# Editing a minibinder against a DUF2158 protein

The target is a DUF2158 domain-containing protein from Pseudomonadota.

Target sequence: MNSSNLSTTDNTRPTAAFMRPGDRAKARVTGGVEFRAGDGPMIRIEPDYALELERAEMSMVVSWQEEGHPMNAAVPLVQFEEFVADGRIVIDA

Starting binder: MSEREREAIEAILREIITLMKIMMPKGSIDPAFIPILGTLEILARMLGLSEEIIEGLKEVARRLLPIYKERVRRARQ

Here is the predicted structure of the unmutated complex.
């Protein structure tokens, strides 16, 4: 038995791959994320924000609040999954 | 139009329909999209796109129409 098996327990965290279009989940930003919507400004979500997720066909719609102001963004699924894989977003089970 | 192109167009429209359904309750969809959706339905029918897509476009427009009518009424007061 080798110690590499211990690292695989981190791979049991929920991923977006288990969400079908229309599915909802909650998540938390743990490591700050930045992305750009088209040629608009960079969007940044700081650590400790709670996210509400809803899966679209090719994106994840993320919703959060900044100073009581509702914020929404459609993040391409490939990019969203990178944030999860990097541990910057943790999807709640 | 090739089958590959048709499939790509339908995938994009399905994504748009799904996003509009998700974003509409959040207040993020401008009712000005209603005439655009109507034009897209006509174009989708002309292109022979699937019934799923055509019904999706109709459903989004149907859900958005009461919101548009209410905003127009309030703006005139």
């Amino acid at each position: 038995m080798n110690s590499s098996n211990l690292s695989t327990t981190d791979n049991t965290r929920p991923t977006a791959a288990f969400m079908r279009p229309g599915d909802r989940a909650k998540a938390r930003v743990t490591g700050g994320v930045e992305f750009r919507a088209g040629d608009g400004p960079m969007i940044r979500i700081e650590p400790d924000y709670a996210l509400e997720l809803e899966r679209a066909e090719m994106s994840m719609v993320v919703s959060w609040q900044e100073e009581g102001h509702p914020m929404n963004a459609a993040v391409p699924l490939v990019q969203f999954e990178e944030f999860v894989a990097d541990g910057r977003i943790v999807i709640d089970a | 139009m090739s089958e590959r192109e048709r499939e790509a167009i339908e995938a994009i429209l399905r994504e748009i329909i799904t996003l509009m359904k998700i974003m509409m309750p959040k207040g993020s969809i401008d009712p000005a999209f209603i005439p655009i959706l109507g034009t897209l339905e006509i174009l989708a029918r002309m292109l022979g796109l699937s019934e799923e897509i055509i019904e999706g476009l109709k459903e989004v427009a149907r859900r958005l129409l009461p919101i548009y009518k209410e905003r127009v009424r309030r703006a005139r007061q």

All structures here are computed, and all outcomes come from scoring their predicted interfaces rather than from measurement.

## Mutant 1

Q: What happens when the starting binder receives E15R in its first helix and K26E in the loop that follows?

A: Predicted binding is reduced, so the starting design stays. Binder Glu15 lies against target Glu57 and Met58 and hydrogen-bonds to their backbone, as well as to the backbone and side chain of Ser59. Binder Lys26 hydrogen-bonds to target Ser63 and touches Asn72. With both charges reversed, the model cannot place the binder reliably. Arginine probably cannot replace glutamate as a hydrogen-bond acceptor, though either edit could be responsible.

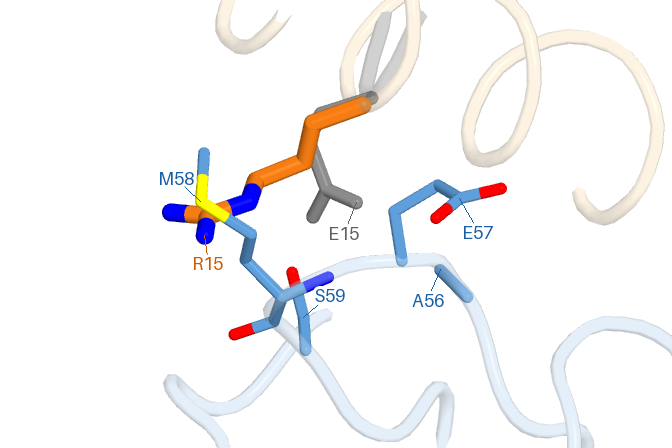
E15R is overlaid on the earlier pose near target Ala56 to Ser59, with the old side chain gray, the new one orange and target residues blue. Throughout, dashed lines are the polar contacts of just the one model drawn; the text counts only contacts that most of the models share.

## Mutant 2

Q: How do A11E and L19F, both in helix 1, affect the binder?

A: The mutant ranks lower and is dropped. Binder Ala11 only grazes target Met58, while Leu19 rests against target Ala56 and Ala74. The mutant's position is uncertain. A rigid phenyl ring may fit these alanines less well than leucine, but its effect cannot be separated from that of the new charge.

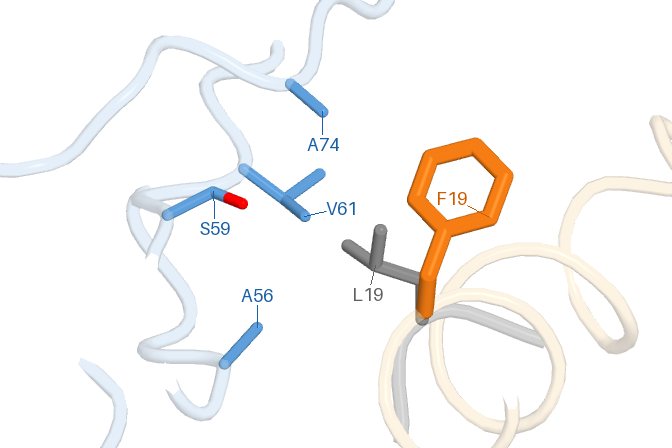
L19F is overlaid on the earlier pose, with target Ala56, Ser59, Val61 and Ala74.

## Mutant 3

Q: What follows from P35N and I42D in helix 2?

A: Predicted binding is improved, and this becomes the best design so far. Neither position touches the target steadily before or after the edits, so contacts do not explain the gain. Proline lacks the backbone NH that helices use for hydrogen bonding, and removing it may help helix 2 settle, but neither edit is tested alone.

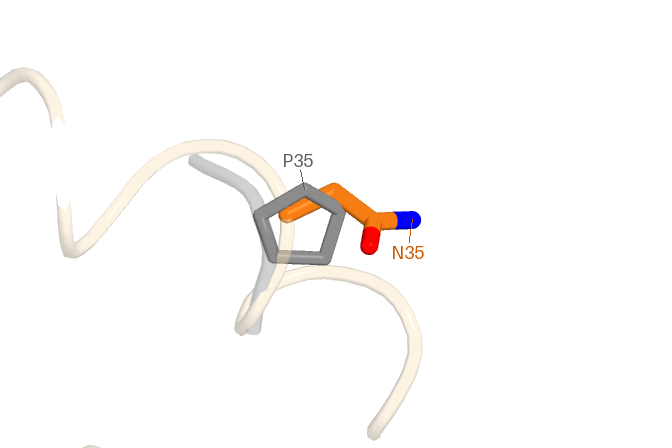
P35N is shown with no target residue close enough to draw.

## Mutant 4

Q: How does the design fare with I34R in helix 2 and R71E in helix 3?

A: It is far superior by the score, and both edits are carried forward. Neither site has a lasting contact with the target in either design. Elsewhere, binder Ile12 now meets target Met58, binder Arg14 forms a salt bridge with target Glu57, and binder Asn35 settles against target Ala73. Binder Leu19 and Lys26 lose their packing with target Ala56 and Asn72, respectively. The pair seems to act indirectly, perhaps by shifting how the helices sit.

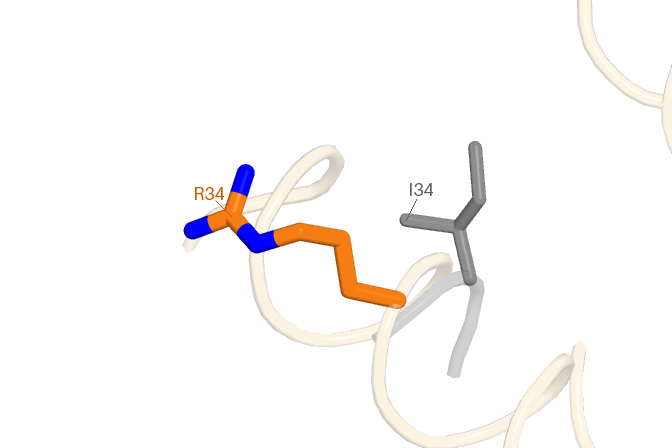
I34R is shown with the old binder overlaid on the new pose and no target residue within drawing range.

## Mutant 5

Q: What does M23Q, late in helix 1, do on its own?

A: It is computed to be strongly unfavorable and is discarded. Binder Met23 nestles against target Val61, Asn72 and Ala73, with a backbone hydrogen bond to Asn72. With glutamine, no dependable arrangement emerges. The two side chains are similar in size, which suggests that a polar amide is a poor substitute for methionine beside valine and alanine.

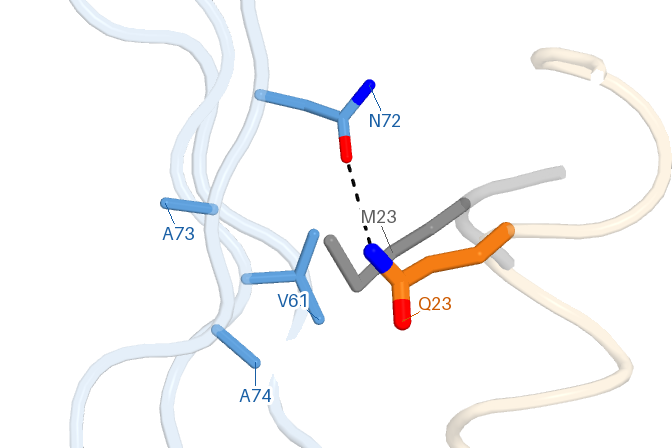
M23Q appears beside target Val61, Asn72, Ala73 and Ala74.

## Mutant 6

Q: Where does the helix 1 edit T18W rank?

A: It ranks far lower than the best design so far. Binder Thr18 sits against target Ala56, a small loop residue, and the tryptophan mutant has no well-defined placement. The likely difficulty is size: a bulky indole may keep the helix from approaching this loop closely.

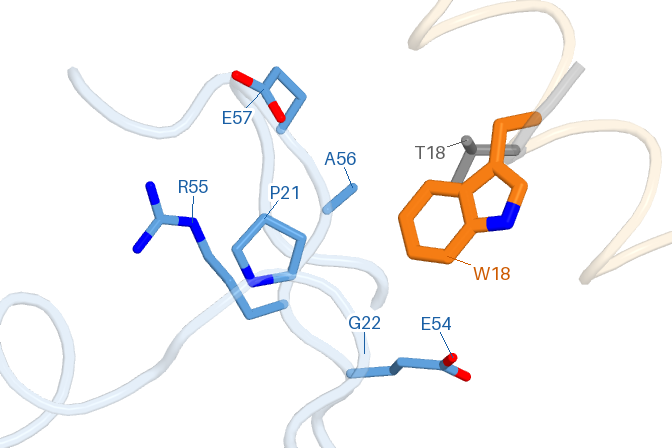
T18W is shown with target Pro21, Gly22 and Glu54 to Glu57.

## Mutant 7

Q: What is the effect of E15L in helix 1 together with D42H in helix 2?

A: The mutant is much less likely to bind, by the model, and neither edit is kept. In the best design so far, binder Asp42 hydrogen-bonds to the backbone of target Gly38, while binder Glu15 engages the backbone of target Glu57 to Ser59. The mutant cannot be positioned with confidence. Leucine's side chain cannot hydrogen-bond, and histidine differs from aspartate in shape and charge, so either edit may contribute.

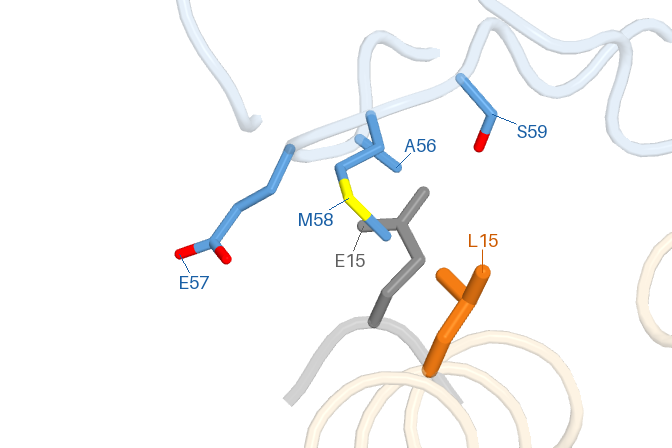
E15L appears beside target Ala56, Glu57, Met58 and Ser59.

## Mutant 8

Q: What happens with E15D alone?

A: Predicted binding is sharply reduced, so Glu15 stays. Aspartate keeps the negative charge but is one methylene shorter, and the model finds no convincing fit for this mutant. Charge alone therefore seems insufficient. The carboxylate probably needs glutamate's reach to hydrogen-bond with the target backbone from Glu57 to Ser59.

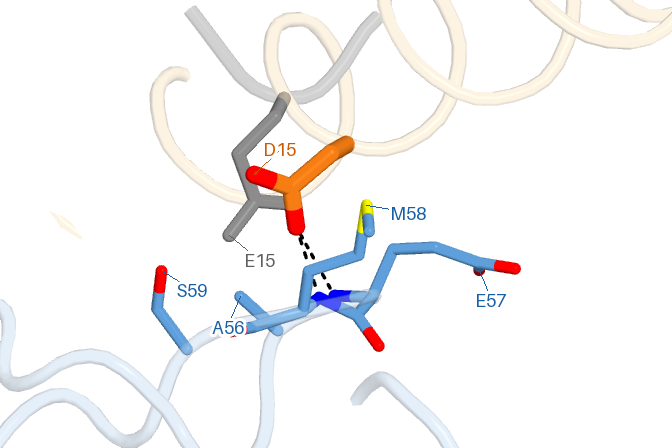
E15D is shown with target residues Ala56 to Ser59.

## Mutant 9

Q: How does the binder respond to M23S in helix 1 and N35D in helix 2?

A: The result is far inferior by the score and is set aside. Before the edits, binder Met23 covers target Val61, Asn72 and Ala73, while binder Asn35 touches Ala73 and hydrogen-bonds to the backbone of Ala74. Afterwards, the complex is too uncertain to interpret. Serine offers little nonpolar surface, and aspartate lacks asparagine's hydrogen-bond donor. Either loss could matter.

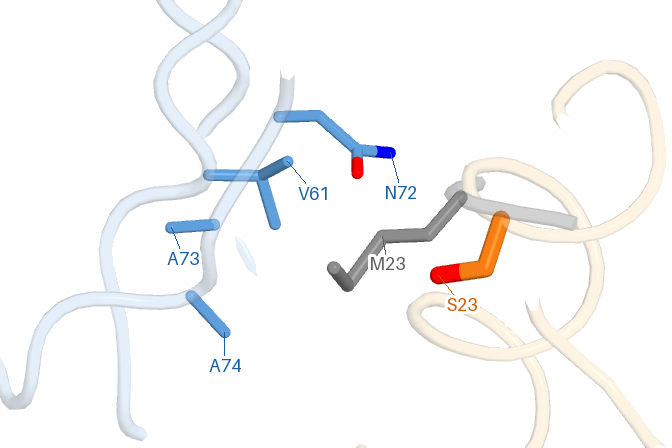
M23S is shown near target Val61 and Asn72 to Ala74.

## Mutant 10

Q: What comes of placing an aromatic ring in helix 1 with M23Y?

A: The edit is computed to be highly unfavorable, and Met23 remains. Tyrosine gives up methionine's contacts with target Val61, Asn72 and Ala73. It instead lies against target Ala37 and Ala74 and hydrogen-bonds to the Ala74 backbone. In helix 2, binder Gly38 loses its backbone hydrogen bond to the target's own Gly38, and binder Met46 parts from target Pro76. The ring appears to find new partners at the expense of the wider fit.

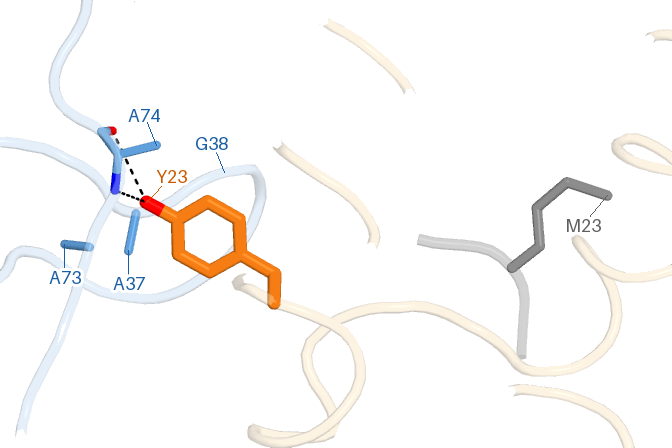
M23Y is shown with target Ala37, Gly38, Ala73 and Ala74, with the old binder overlaid on the new pose.

## Mutant 11

Q: What do D30N and N35Y, both in helix 2, bring about?

A: Predicted binding is greatly reduced, and both edits are dropped. Binder position 30 has no regular target partner with either residue. Tyr35 keeps neither Asn35's contact with target Ala73 nor its hydrogen bond to the Ala74 backbone. Binder Ile12 leaves target Met58, and binder Arg14 loses its salt bridge to target Glu57. Binder Leu19 trades target Ala74 for Ala56, and binder Lys26 returns to target Asn72. This largely reverses the contact changes of mutant 4, suggesting that Asn35 helps hold that arrangement, although D30N may share the blame.

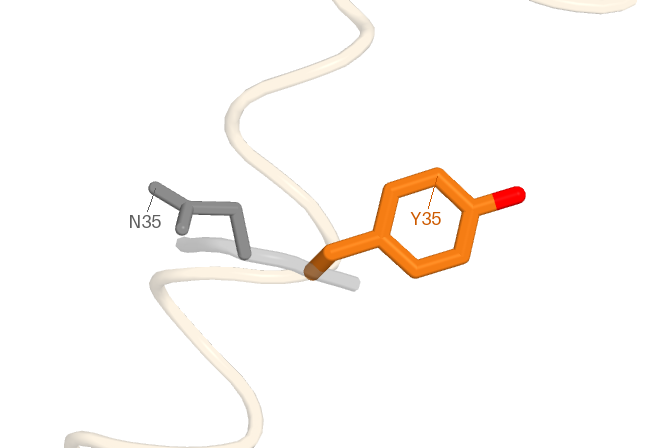
N35Y is shown with the old binder overlaid on the new pose and no target residue near enough to draw.

## Mutant 12

Q: How does M23Q fare when joined by R63F in helix 3?

A: This mutant ranks far lower and is not kept. Binder Arg63 makes no consistent target contact, whereas Met23 sits against target Val61, Asn72 and Ala73. The model again fails to settle on a placement. M23Q alone causes a large drop in mutant 5, so it could account for this one, and R63F does not rescue it.

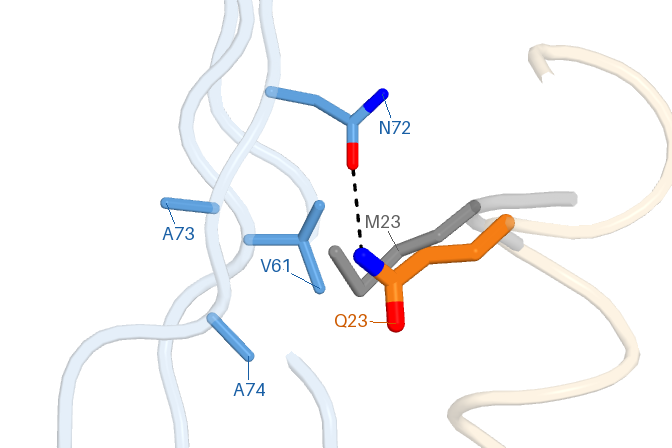
M23Q is drawn with target Val61 and Asn72 to Ala74.

## Mutant 13

Q: What does P31R, early in helix 2, change?

A: The design is more likely to bind, by the model, and becomes the best design so far. Binder Pro31 has no stable contact, but Arg31 lies against target Met71, and binder Met23 extends its contacts to target Ala74. No new salt bridge appears, so arginine's long aliphatic stem may matter more than its charge. Removing the proline may also help.

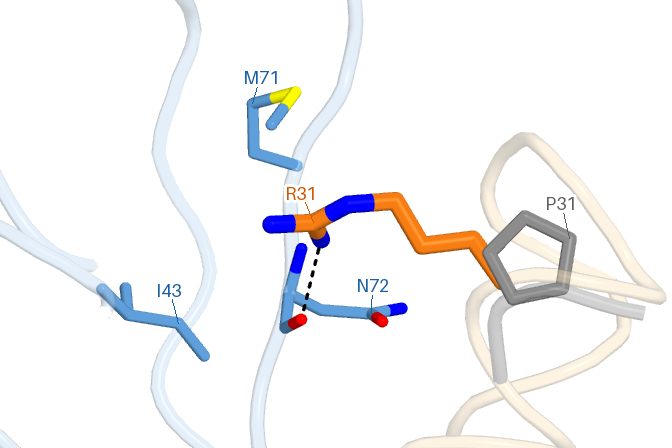
P31R appears with target Ile43, Met71 and Asn72.

## Mutant 14

Q: What is the result of A32G and D42G in helix 2?

A: The pair is computed to be very unfavorable and is rejected. Binder Ala32 just brushes target Asn72, and binder Asp42 hydrogen-bonds to the backbone of target Gly38. Neither glycine maintains a contact. The missing hydrogen bond is a plausible cause, but glycines can also loosen a helix, and this mutant cannot distinguish the two effects.

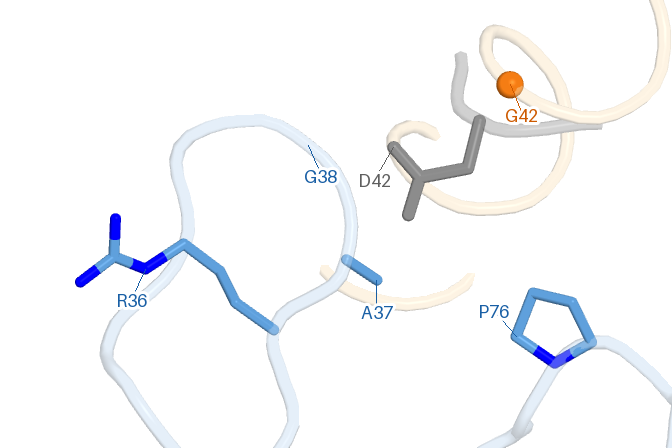
D42G is shown with target Arg36, Ala37, Gly38 and Pro76.

## Mutant 15

Q: How do M23K in helix 1 and L43I in helix 2 compare with the best design so far?

A: They are much inferior by the score and are left behind. Lys23 holds none of methionine's contacts with target Val61 and Asn72 to Ala74. Ile43 keeps leucine's contact with target Met58 but loses Pro76. Binder Met24 and Pro25 now meet target Asn72, and binder Arg31 moves from target Met71 to Pro41. Binder Leu19 leaves target Ala74, and the hydrogen bond between the two Gly38 backbones disappears. A charge at a largely nonpolar patch may drive this rearrangement, though isoleucine's different branching could contribute.

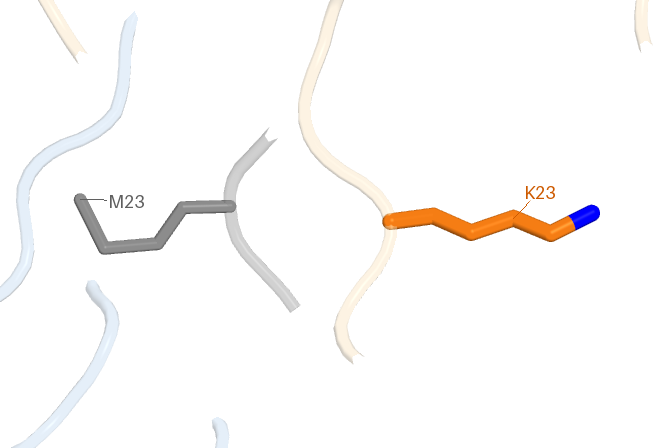
M23K is shown with the old binder overlaid on the new pose and no target residue close enough to include.

## Mutant 16

Q: What happens when helix 1 receives both E15M and M23S?

A: Predicted binding is heavily reduced, and neither edit is retained. The model gives no trustworthy complex. Methionine probably cannot reproduce Glu15's hydrogen bonds to target Glu57 to Ser59, and serine seems too small and polar to cover target Val61 and Asn72 to Ala74. Both readings agree with earlier mutants, but the share of each is unknown.

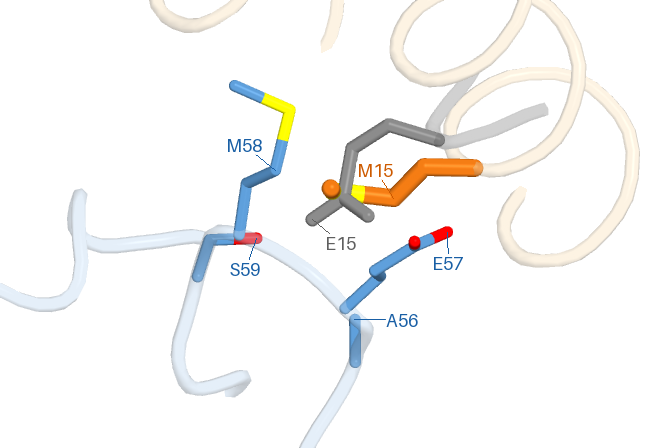
E15M is overlaid on the earlier pose beside target Ala56 to Ser59.

## What this target wants from a binder

The best design overall is mutant 13, which carries P31R, I34R, P35N, I42D and R71E. It ranks far higher than the start, and its interface is predicted with confidence.

Final binder: MSEREREAIEAILREIITLMKIMMPKGSIDRAFRNILGTLEDLARMLGLSEEIIEGLKEVARRLLPIYKEEVRRARQ

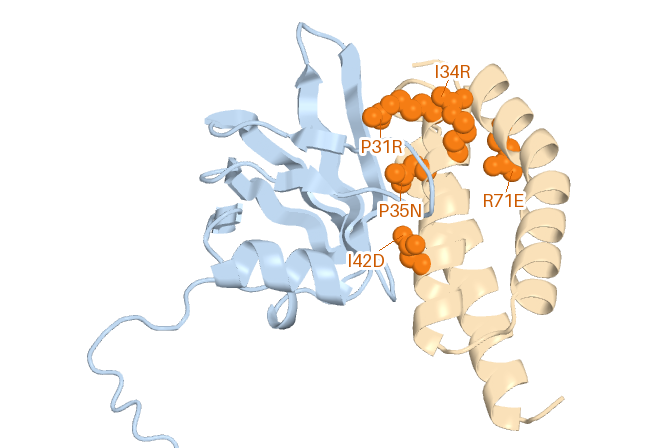
The final complex shows the target in pale blue, the binder in pale orange and side chains that differ from the start as orange spheres.

In helix 1, the predictions favor glutamate at position 15, with the reach to hydrogen-bond to target Glu57 to Ser59, and flexible, nonpolar methionine at 23 against target Val61 and Asn72 to Ala74. Every mutant that replaces either ranks lower. Compact Thr18 suits target Ala56, while binder Ile12, Leu19 and Ile22 add nonpolar contact and Arg14 pairs with target Glu57.

In helix 2, the predictions favor Arg31 against target Met71. They also favor designs with short polar side chains, Asn35 and Asp42, bonding to the backbone of target Ala74 and Gly38, though neither is tested alone. Binder Gly38 and Thr39 bond to the target backbone too, and binder Leu43, Met46 and Leu47 together cover target Met58 and Pro76.

By the model, the changes to avoid are shortening or removing the acid at 15, placing a large ring at 18, and putting a polar, charged or aromatic residue at 23. Paired edits argue more tentatively against Phe19, Tyr35 and extra glycines in helix 2. Positions outside the interface also deserve attention, since I34R and R71E together greatly improve predicted binding without steadily touching the target.